Side-chain edits in a minibinder against an HNH endonuclease

Target HNH endonuclease: MATRLHVLLLLAARTDSRASLQEGHWQTGCLHCRSRIGITAAGKPWPGTTLEHIVPRSWFGRSQAKDLVVQVESADDPRNLALACARCNHQKGRGPDARGPADTRAHAIVERLLATRMSRWRALE

Starting binder: DNEELFDRAANVFYTIEEQLEYWEMMEDDPEYPEDYKRYTLEYLAELFEEYEELMAELNEDDPEFMEEFGEEVYYYRREYEELKREFDEILAQ

Predicted starting complex, target first:
């Protein structure tokens, strides 16, 4: 519940090469727009900071998303998690996520976002 | 088209779950602005309406669709009842 959300937010921040811990807060740029967002050291998000599942949870189990799902293995895998501002996350949710993995353009957008996330990957110590 | 409606409904379902988790986190925390809390409730209301509209348009008389997705449709309908009950309780406070 709330505890799991905080754990996942921390995993996303700790594996984000653009994230840094400043005055007890992890701060980074939104996956989409690079606006400043953050969470506390305990994983509590600032207002407007959200956890994004890059491959949407609704796509897992769909054959048309298999090529993306194999890259991250599960919905909550840190490679599938990113910090994003609420505005961009909601826009993604109502756009490519909602169109589904059979939509070629939506599929390509999600694939590109995974590549962007991997370009910002930082292994856990 | 039935598959597209279902994809959209499933996406809305998971968004509702996530927003309810944010609400639980923020509800009694004065560090979250009241307008952000109100925004979250308004967004939840829109999501519940959208889900219901999508699921109402879903054609459950389509035998090919129901053969492949019927178990998931039943799963979402059952789990949705719990989410809606949770939201109704929040609004009643």
């Amino acid at each position: 519940m709330a505890t799991r959300l905080h754990v996942l937010l921390l995993l996303a921040a700790r594996t984000d090469s653009r994230a840094s811990l400043q005055e007890g807060h992890w701060q980074t740029g939104c996956l989409h727009c690079r606006s400043r967002i953050g969470i506390t050291a305990a994983g509590k998000p600032w207002p407007g900071t959200t956890l994004e599942h890059i491959v949407p949870r609704s796509w897992f189990g769909r054959s048309q998303a298999k090529d993306l799902v194999v890259q991250v293995e599960s919905a909550d895998d840190p490679r599938n998690l990113a910090l994003a501002c609420a505005r961009c996350n909601h826009q993604k949710g109502r756009g490519p996520d909602a169109r589904g993995p059979a939509d070629t353009r939506a599929h390509a957008i999600v694939e590109r976002l995974l590549a962007t996330r991997m370009s910002r990957w930082r292994a856990l110590e | 088209d039935n598959e597209e409606l279902f994809d959209r409904a499933a996406n809305v379902f998971y968004t509702i779950e996530e927003q309810l988790e944010y609400w639980e986190m923020m509800e009694d925390d004065p560090e979250y602005p009241e307008d952000y809390k109100r925004y979250t409730l308004e967004y939840l209301a829109e999501l519940f309406e959208e889900y219901e509209e999508l699921m109402a348009e879903l054609n459950e008389d389509d035998p090919e669709f129901m053969e492949e997705f019927g178990e998931e449709v039943y799963y979402y309908r059952r789990e949705y009842e719990e989410l809606k009950r949770e939201f109704d309780e929040i609004l009643a406070q």

The site includes a target loop spanning Lys44 to Gly48, strand residues Thr50 and Leu51, a basic patch at Arg57 and Arg62, and a helical stretch from His90 to Arg99. The binder meets it mainly through its first two helices and the loop between them. All structures and binding effects are computed, and none comes from experiment. Each trial edits the parent, the best binder so far.

In trial 1, Glu18Asp is predicted to be tolerated, and the parent stays. In the binder's first helix, Glu18 only grazes target Leu51, whereas the shorter aspartate forms a salt bridge with target Arg57. The new charge pair brings no evident benefit.

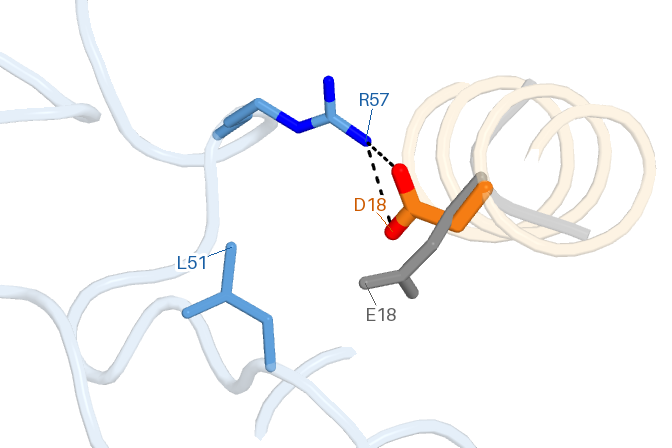
Glu18Asp beside target Leu51 and Arg57, with the old side chain gray, the new one orange and target residues blue. These views use one predicted model apiece and draw its polar contacts as dashes; a bond that most other predictions lack is treated as absent in the text.

Trial 2, Glu3Tyr/Glu50Arg, is far inferior by the score and is discarded. In the parent, Glu3 pairs with target Arg62 and hydrogen-bonds to Gln64, while Glu50 in the second helix pairs with target Arg94. The variant cannot be placed reliably on the target. Removing two acids and adding a cation plausibly disfavors this basic surface.

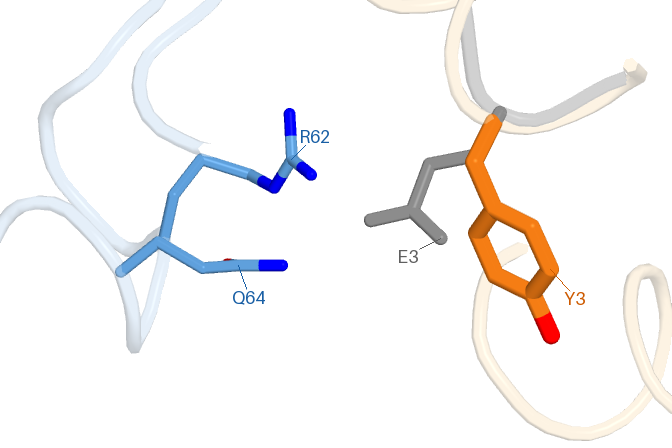
Glu3Tyr near target Arg62 and Gln64, with the variant overlaid on the parent's pose.

Thr15Arg, in trial 3, is predicted to be advantageous and becomes the parent. The first-helix threonine has no steady partner. Arginine reaches target Asn89, hydrogen-bonding to it at the backbone and elsewhere, lies against Gly93 and forms a salt bridge with Asp97. Its length and hydrogen-bond donors apparently outweigh the nearby positive charge of target Lys92 and a lost contact between binder Arg8 and target Ala98.

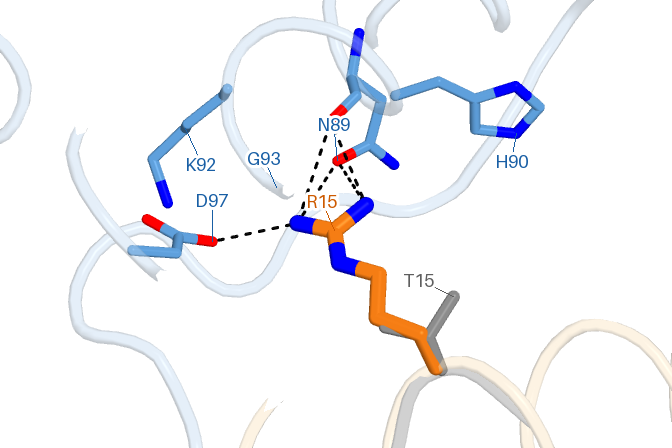
Thr15Arg with target Asn89, His90, Lys92, Gly93 and Asp97.

Trial 4 combines Asn11Ala/Glu18Asp, which is superior by the score and is carried forward. Alanine gives up the asparagine's hydrogen bond to the backbone of target Gly93 but rests against both Asp97 and Ala98. Asp18 keeps the salt bridge to target Arg57 that Glu18 makes in this parent. Binder Asp7 and Phe69 also gain contacts with target Gly100 and Arg62, respectively. A smaller residue at 11 may let the helices fit better, although that edit is not tested alone.

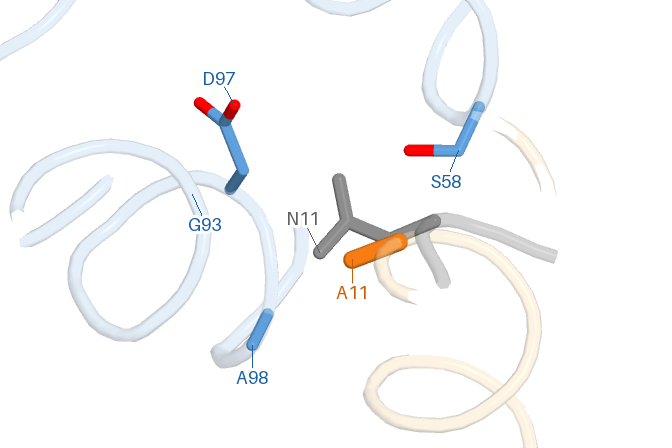
Asn11Ala with target Ser58, Gly93, Asp97 and Ala98.

Asp18His/Glu31Trp leaves the score about level in trial 5 and is not kept. Histidine trades the salt bridge with target Arg57 for hydrogen bonds to Thr50 and the Leu51 backbone. In the binder's loop, tryptophan replaces the salt bridge to target Lys44 with packing from Lys44 through Pro47. The new contacts may simply offset the lost charge pairs.

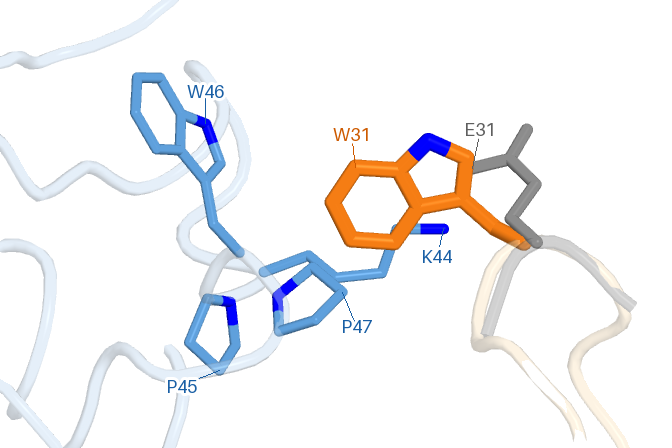
Glu31Trp along target Lys44, Pro45, Trp46 and Pro47.

For trial 6, Arg8Gln/Tyr43Trp is predicted to be tolerated, leaving the parent in place. Glutamine retains little of the arginine's contact with target Ala98. On the second helix, the larger ring at 43 covers target Arg94 as well as His90, without a net gain.

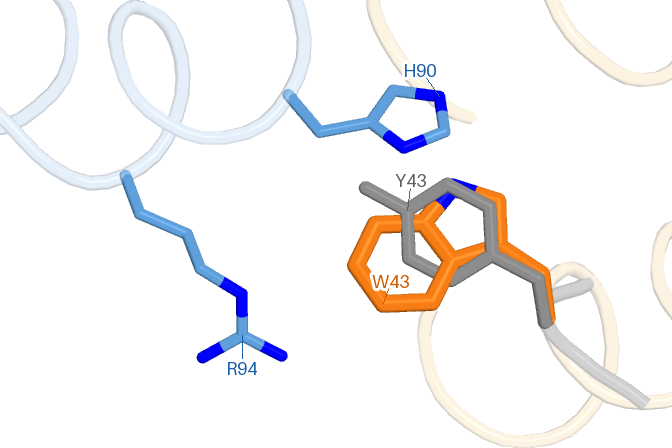
Tyr43Trp beside target His90 and Arg94.

Asp7Pro, in trial 7, is predicted to be damaging and is dropped. Aspartate pairs with target Arg62 and sits against Gly100, whereas proline only brushes this region. Binder Glu3 also loses its salt bridge to Arg62. Proline lacks both a charge and a backbone hydrogen-bond donor, so lost attraction and a disturbed first helix are both plausible causes.

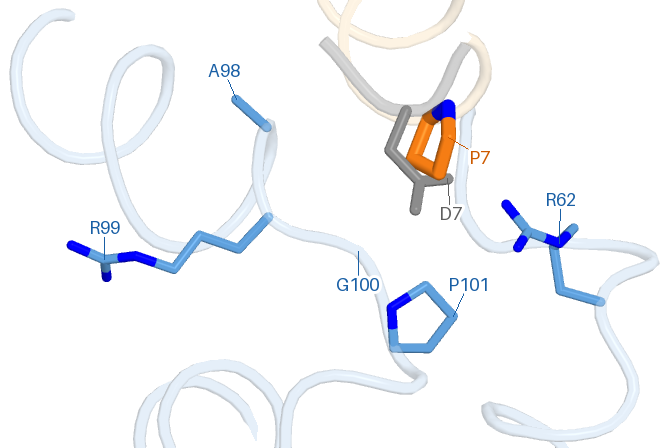
Asp7Pro among target Arg62, Ala98, Arg99, Gly100 and Pro101.

In trial 8, Ala11Asn/Arg15Asn is far inferior by the score, and the parent stands. Asn11 restores the hydrogen bond to target Gly93 but loses Ala98. Asn15 loses the arginine's bonds to target Asn89 and scarcely reaches Gly93. The result fits a preference for a small residue at 11 and a long one at 15, without separating the two.

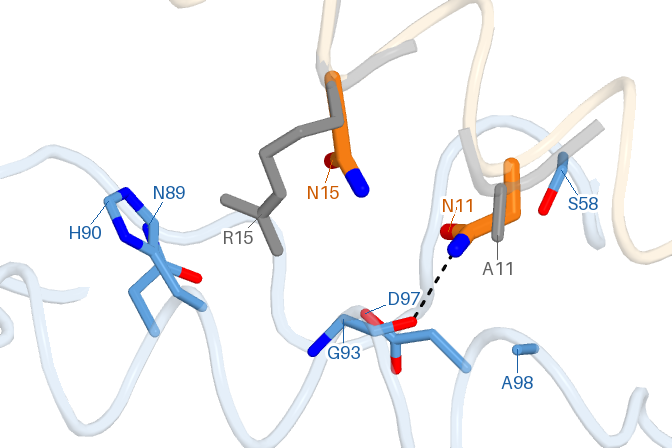
Ala11Asn/Arg15Asn with target Ser58, Asn89, His90, Gly93, Asp97 and Ala98.

Trial 9, Tyr43Trp/Tyr76Arg, is inferior by the score and is set aside. Trp43 keeps the packing on target His90 and adds a hydrogen bond to it. In the third helix, Tyr76 lightly touches target Ser58, while arginine finds no steady partner. Since Trp43 is tolerated in trial 6, suspicion falls on position 76, though the contacts explain little.

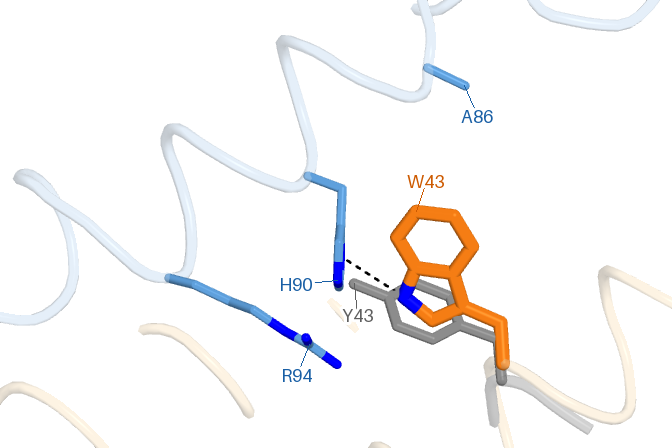
Tyr43Trp near target Ala86, His90 and Arg94.

Glu31Val/Tyr32Trp is predicted to be strongly damaging in trial 10 and is rejected. Valine forfeits the salt bridge to target Lys44. Trp32 lies against target Trp46 and Pro47 but lacks the tyrosine's Lys44 packing and its hydrogen bond to the Pro45 backbone. Binder Tyr36 also loses its bond to the backbone of target Gly48. Trial 5 tolerates losing Glu31, so these disrupted hydrogen bonds are a likelier cause, although Val31 may contribute.

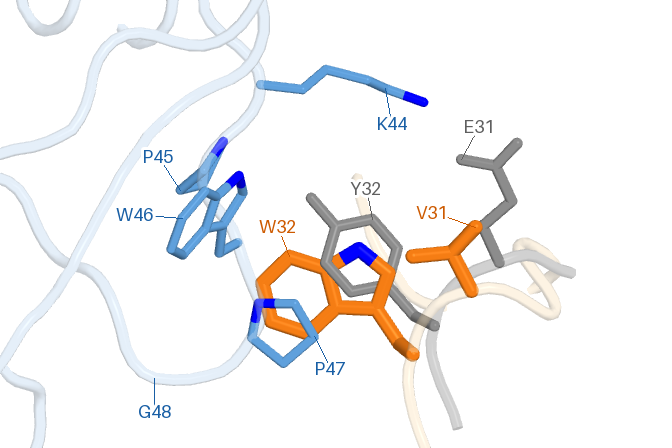
Glu31Val/Tyr32Trp against target Lys44, Pro45, Trp46, Pro47 and Gly48.

With Ala9Gly/Ala11Ser, trial 11 is essentially neutral by the score, and the parent remains. Neither residue at 9 steadily contacts the target. Ser11 preserves the packing on target Asp97 and Ala98 and adds a hydrogen bond to the Gly93 backbone, suggesting that a small polar group also fits here.

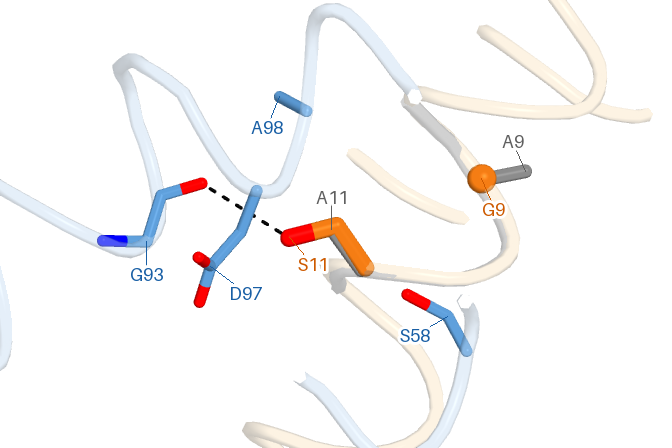
Ala9Gly/Ala11Ser, shown with target Ser58, Gly93, Asp97 and Ala98.

In trial 12, Tyr43Leu/Tyr75Lys is predicted to be advantageous and becomes the parent. Leucine only skims target His90, where tyrosine packs, and third-helix position 75 has no steady target contact before or after. Binder Arg15 leaves target Asn89 to lie against Gly93, near the like charge of Arg94. These contacts do not explain the gain, and neither edit can be credited alone.

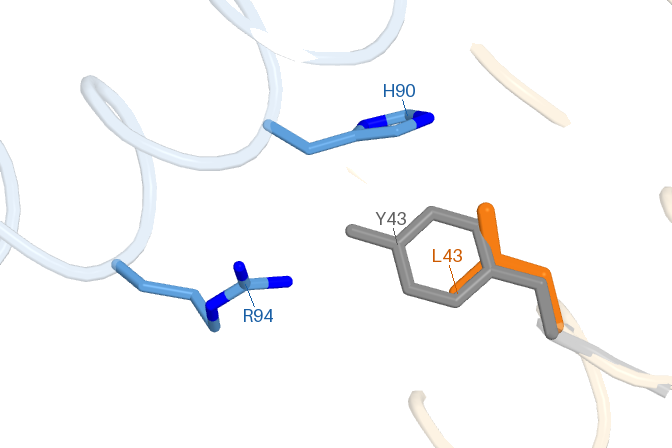
Tyr43Leu beside target His90 and Arg94.

Glu3Gln makes no appreciable difference to the score in trial 13 and is not adopted. The neutral amide loses the salt bridge to target Arg62 and keeps only glancing contacts. Binder Asp7, which also pairs with Arg62, may make this acid dispensable.

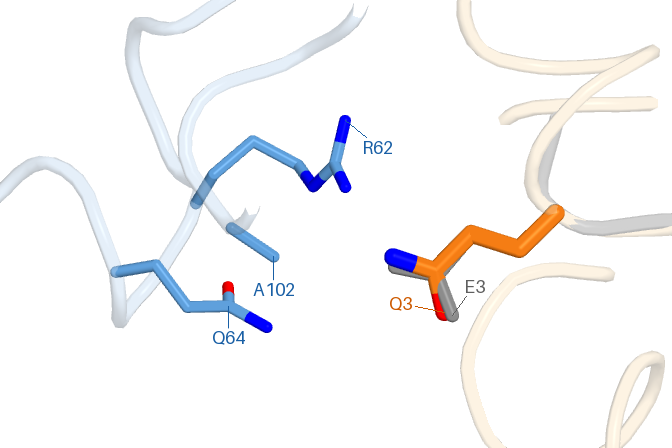
Glu3Gln near target Arg62, Gln64 and Ala102.

Trial 14, Glu31Asp/Asp88Glu, is predicted to be tolerated, with no change of parent. The shorter acid at 31 still pairs with target Lys44, and third-helix position 88 has no steady partner in either form. Binder Glu21 loses its salt bridge to target Arg4 at no evident net cost.

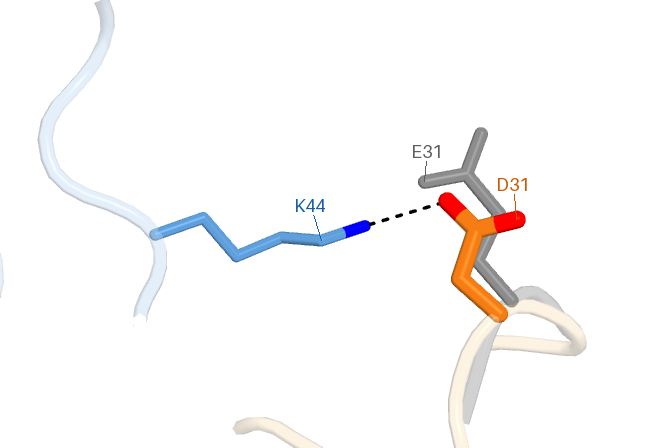
Glu31Asp facing target Lys44.

Gln19Asp/Phe69Leu is on a par with the parent by the score in trial 15 and is not retained. Both residues at 19 merely graze target His90. In the third helix, leucine packs against target Arg62 as phenylalanine does, so this contact seems not to require an aromatic ring.

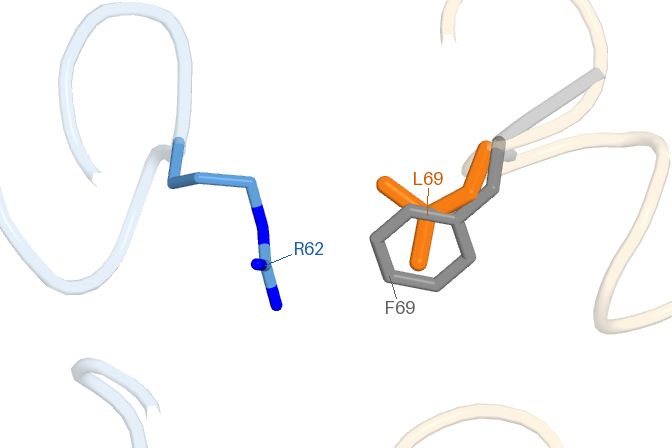
Phe69Leu against target Arg62.

In trial 16, Glu3Leu/Glu31Asp is predicted to be tolerated, and the parent holds. Leucine gives up the salt bridge and hardly contacts target Arg62, while Asp31 maintains the pairing with target Lys44. This points to Glu50Arg or the tyrosine itself, rather than loss of the acid at 3 alone, as the problem in trial 2.

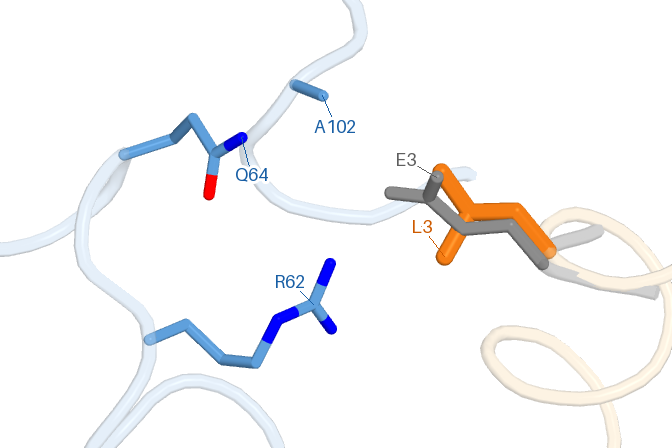
Glu3Leu near target Arg62, Gln64 and Ala102.

Ala10Ile, in trial 17, is inferior by the score and is not kept. Isoleucine packs against target Ser58, which alanine only brushes, but binder Asp7 loses target Gly100 and binder Phe69 loses target Arg62. The branched side chain may wedge the first helix away from the surface.

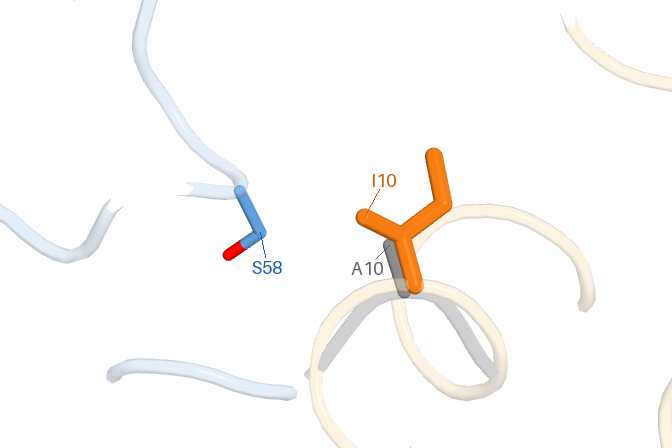
Ala10Ile beside target Ser58.

The best design is the parent from trial 12, carrying Asn11Ala/Thr15Arg/Glu18Asp/Tyr43Leu/Tyr75Lys. It is far superior to the start by the score, and its interface is predicted with confidence.

Final binder: DNEELFDRAAAVFYRIEDQLEYWEMMEDDPEYPEDYKRYTLELLAELFEEYEELMAELNEDDPEFMEEFGEEVYKYRREYEELKREFDEILAQ

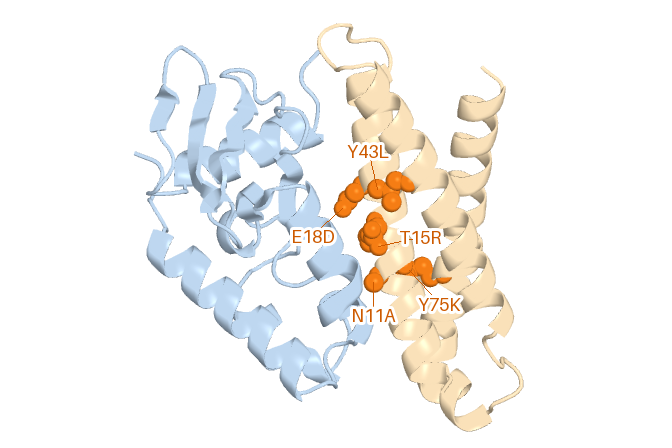
The final complex, with the target pale blue, the binder pale orange and side chains that differ from the start as orange spheres.

For this target, the predictions favor a first helix with small residues at binder positions 10 and 11 (alanine at 10, alanine or serine at 11) and a long arginine at 15 near target Gly93. Acids line the basic surface: binder Asp7 meets target Arg62, Glu17 and Asp18 meet Arg57, and Asp29 and Glu31 meet Lys44. Binder Tyr22, Tyr32 and Tyr36 combine packing with hydrogen bonds to the backbone of target Leu51, Pro45 and Gly48, respectively. Binder Tyr14 lies against target Arg57 and Ser58, though it is never edited. Binder positions 3, 18, 31, 43 and 69 accept some variation, and Leu43 is favored together with Lys75.

The predictions disfavor proline at 7 and isoleucine at 10, as well as the pairs Tyr3 with Arg50, Asn11 with Asn15, Val31 with Trp32, and Trp43 with Arg76. An added contact is not enough by itself, particularly when it displaces neighboring ones.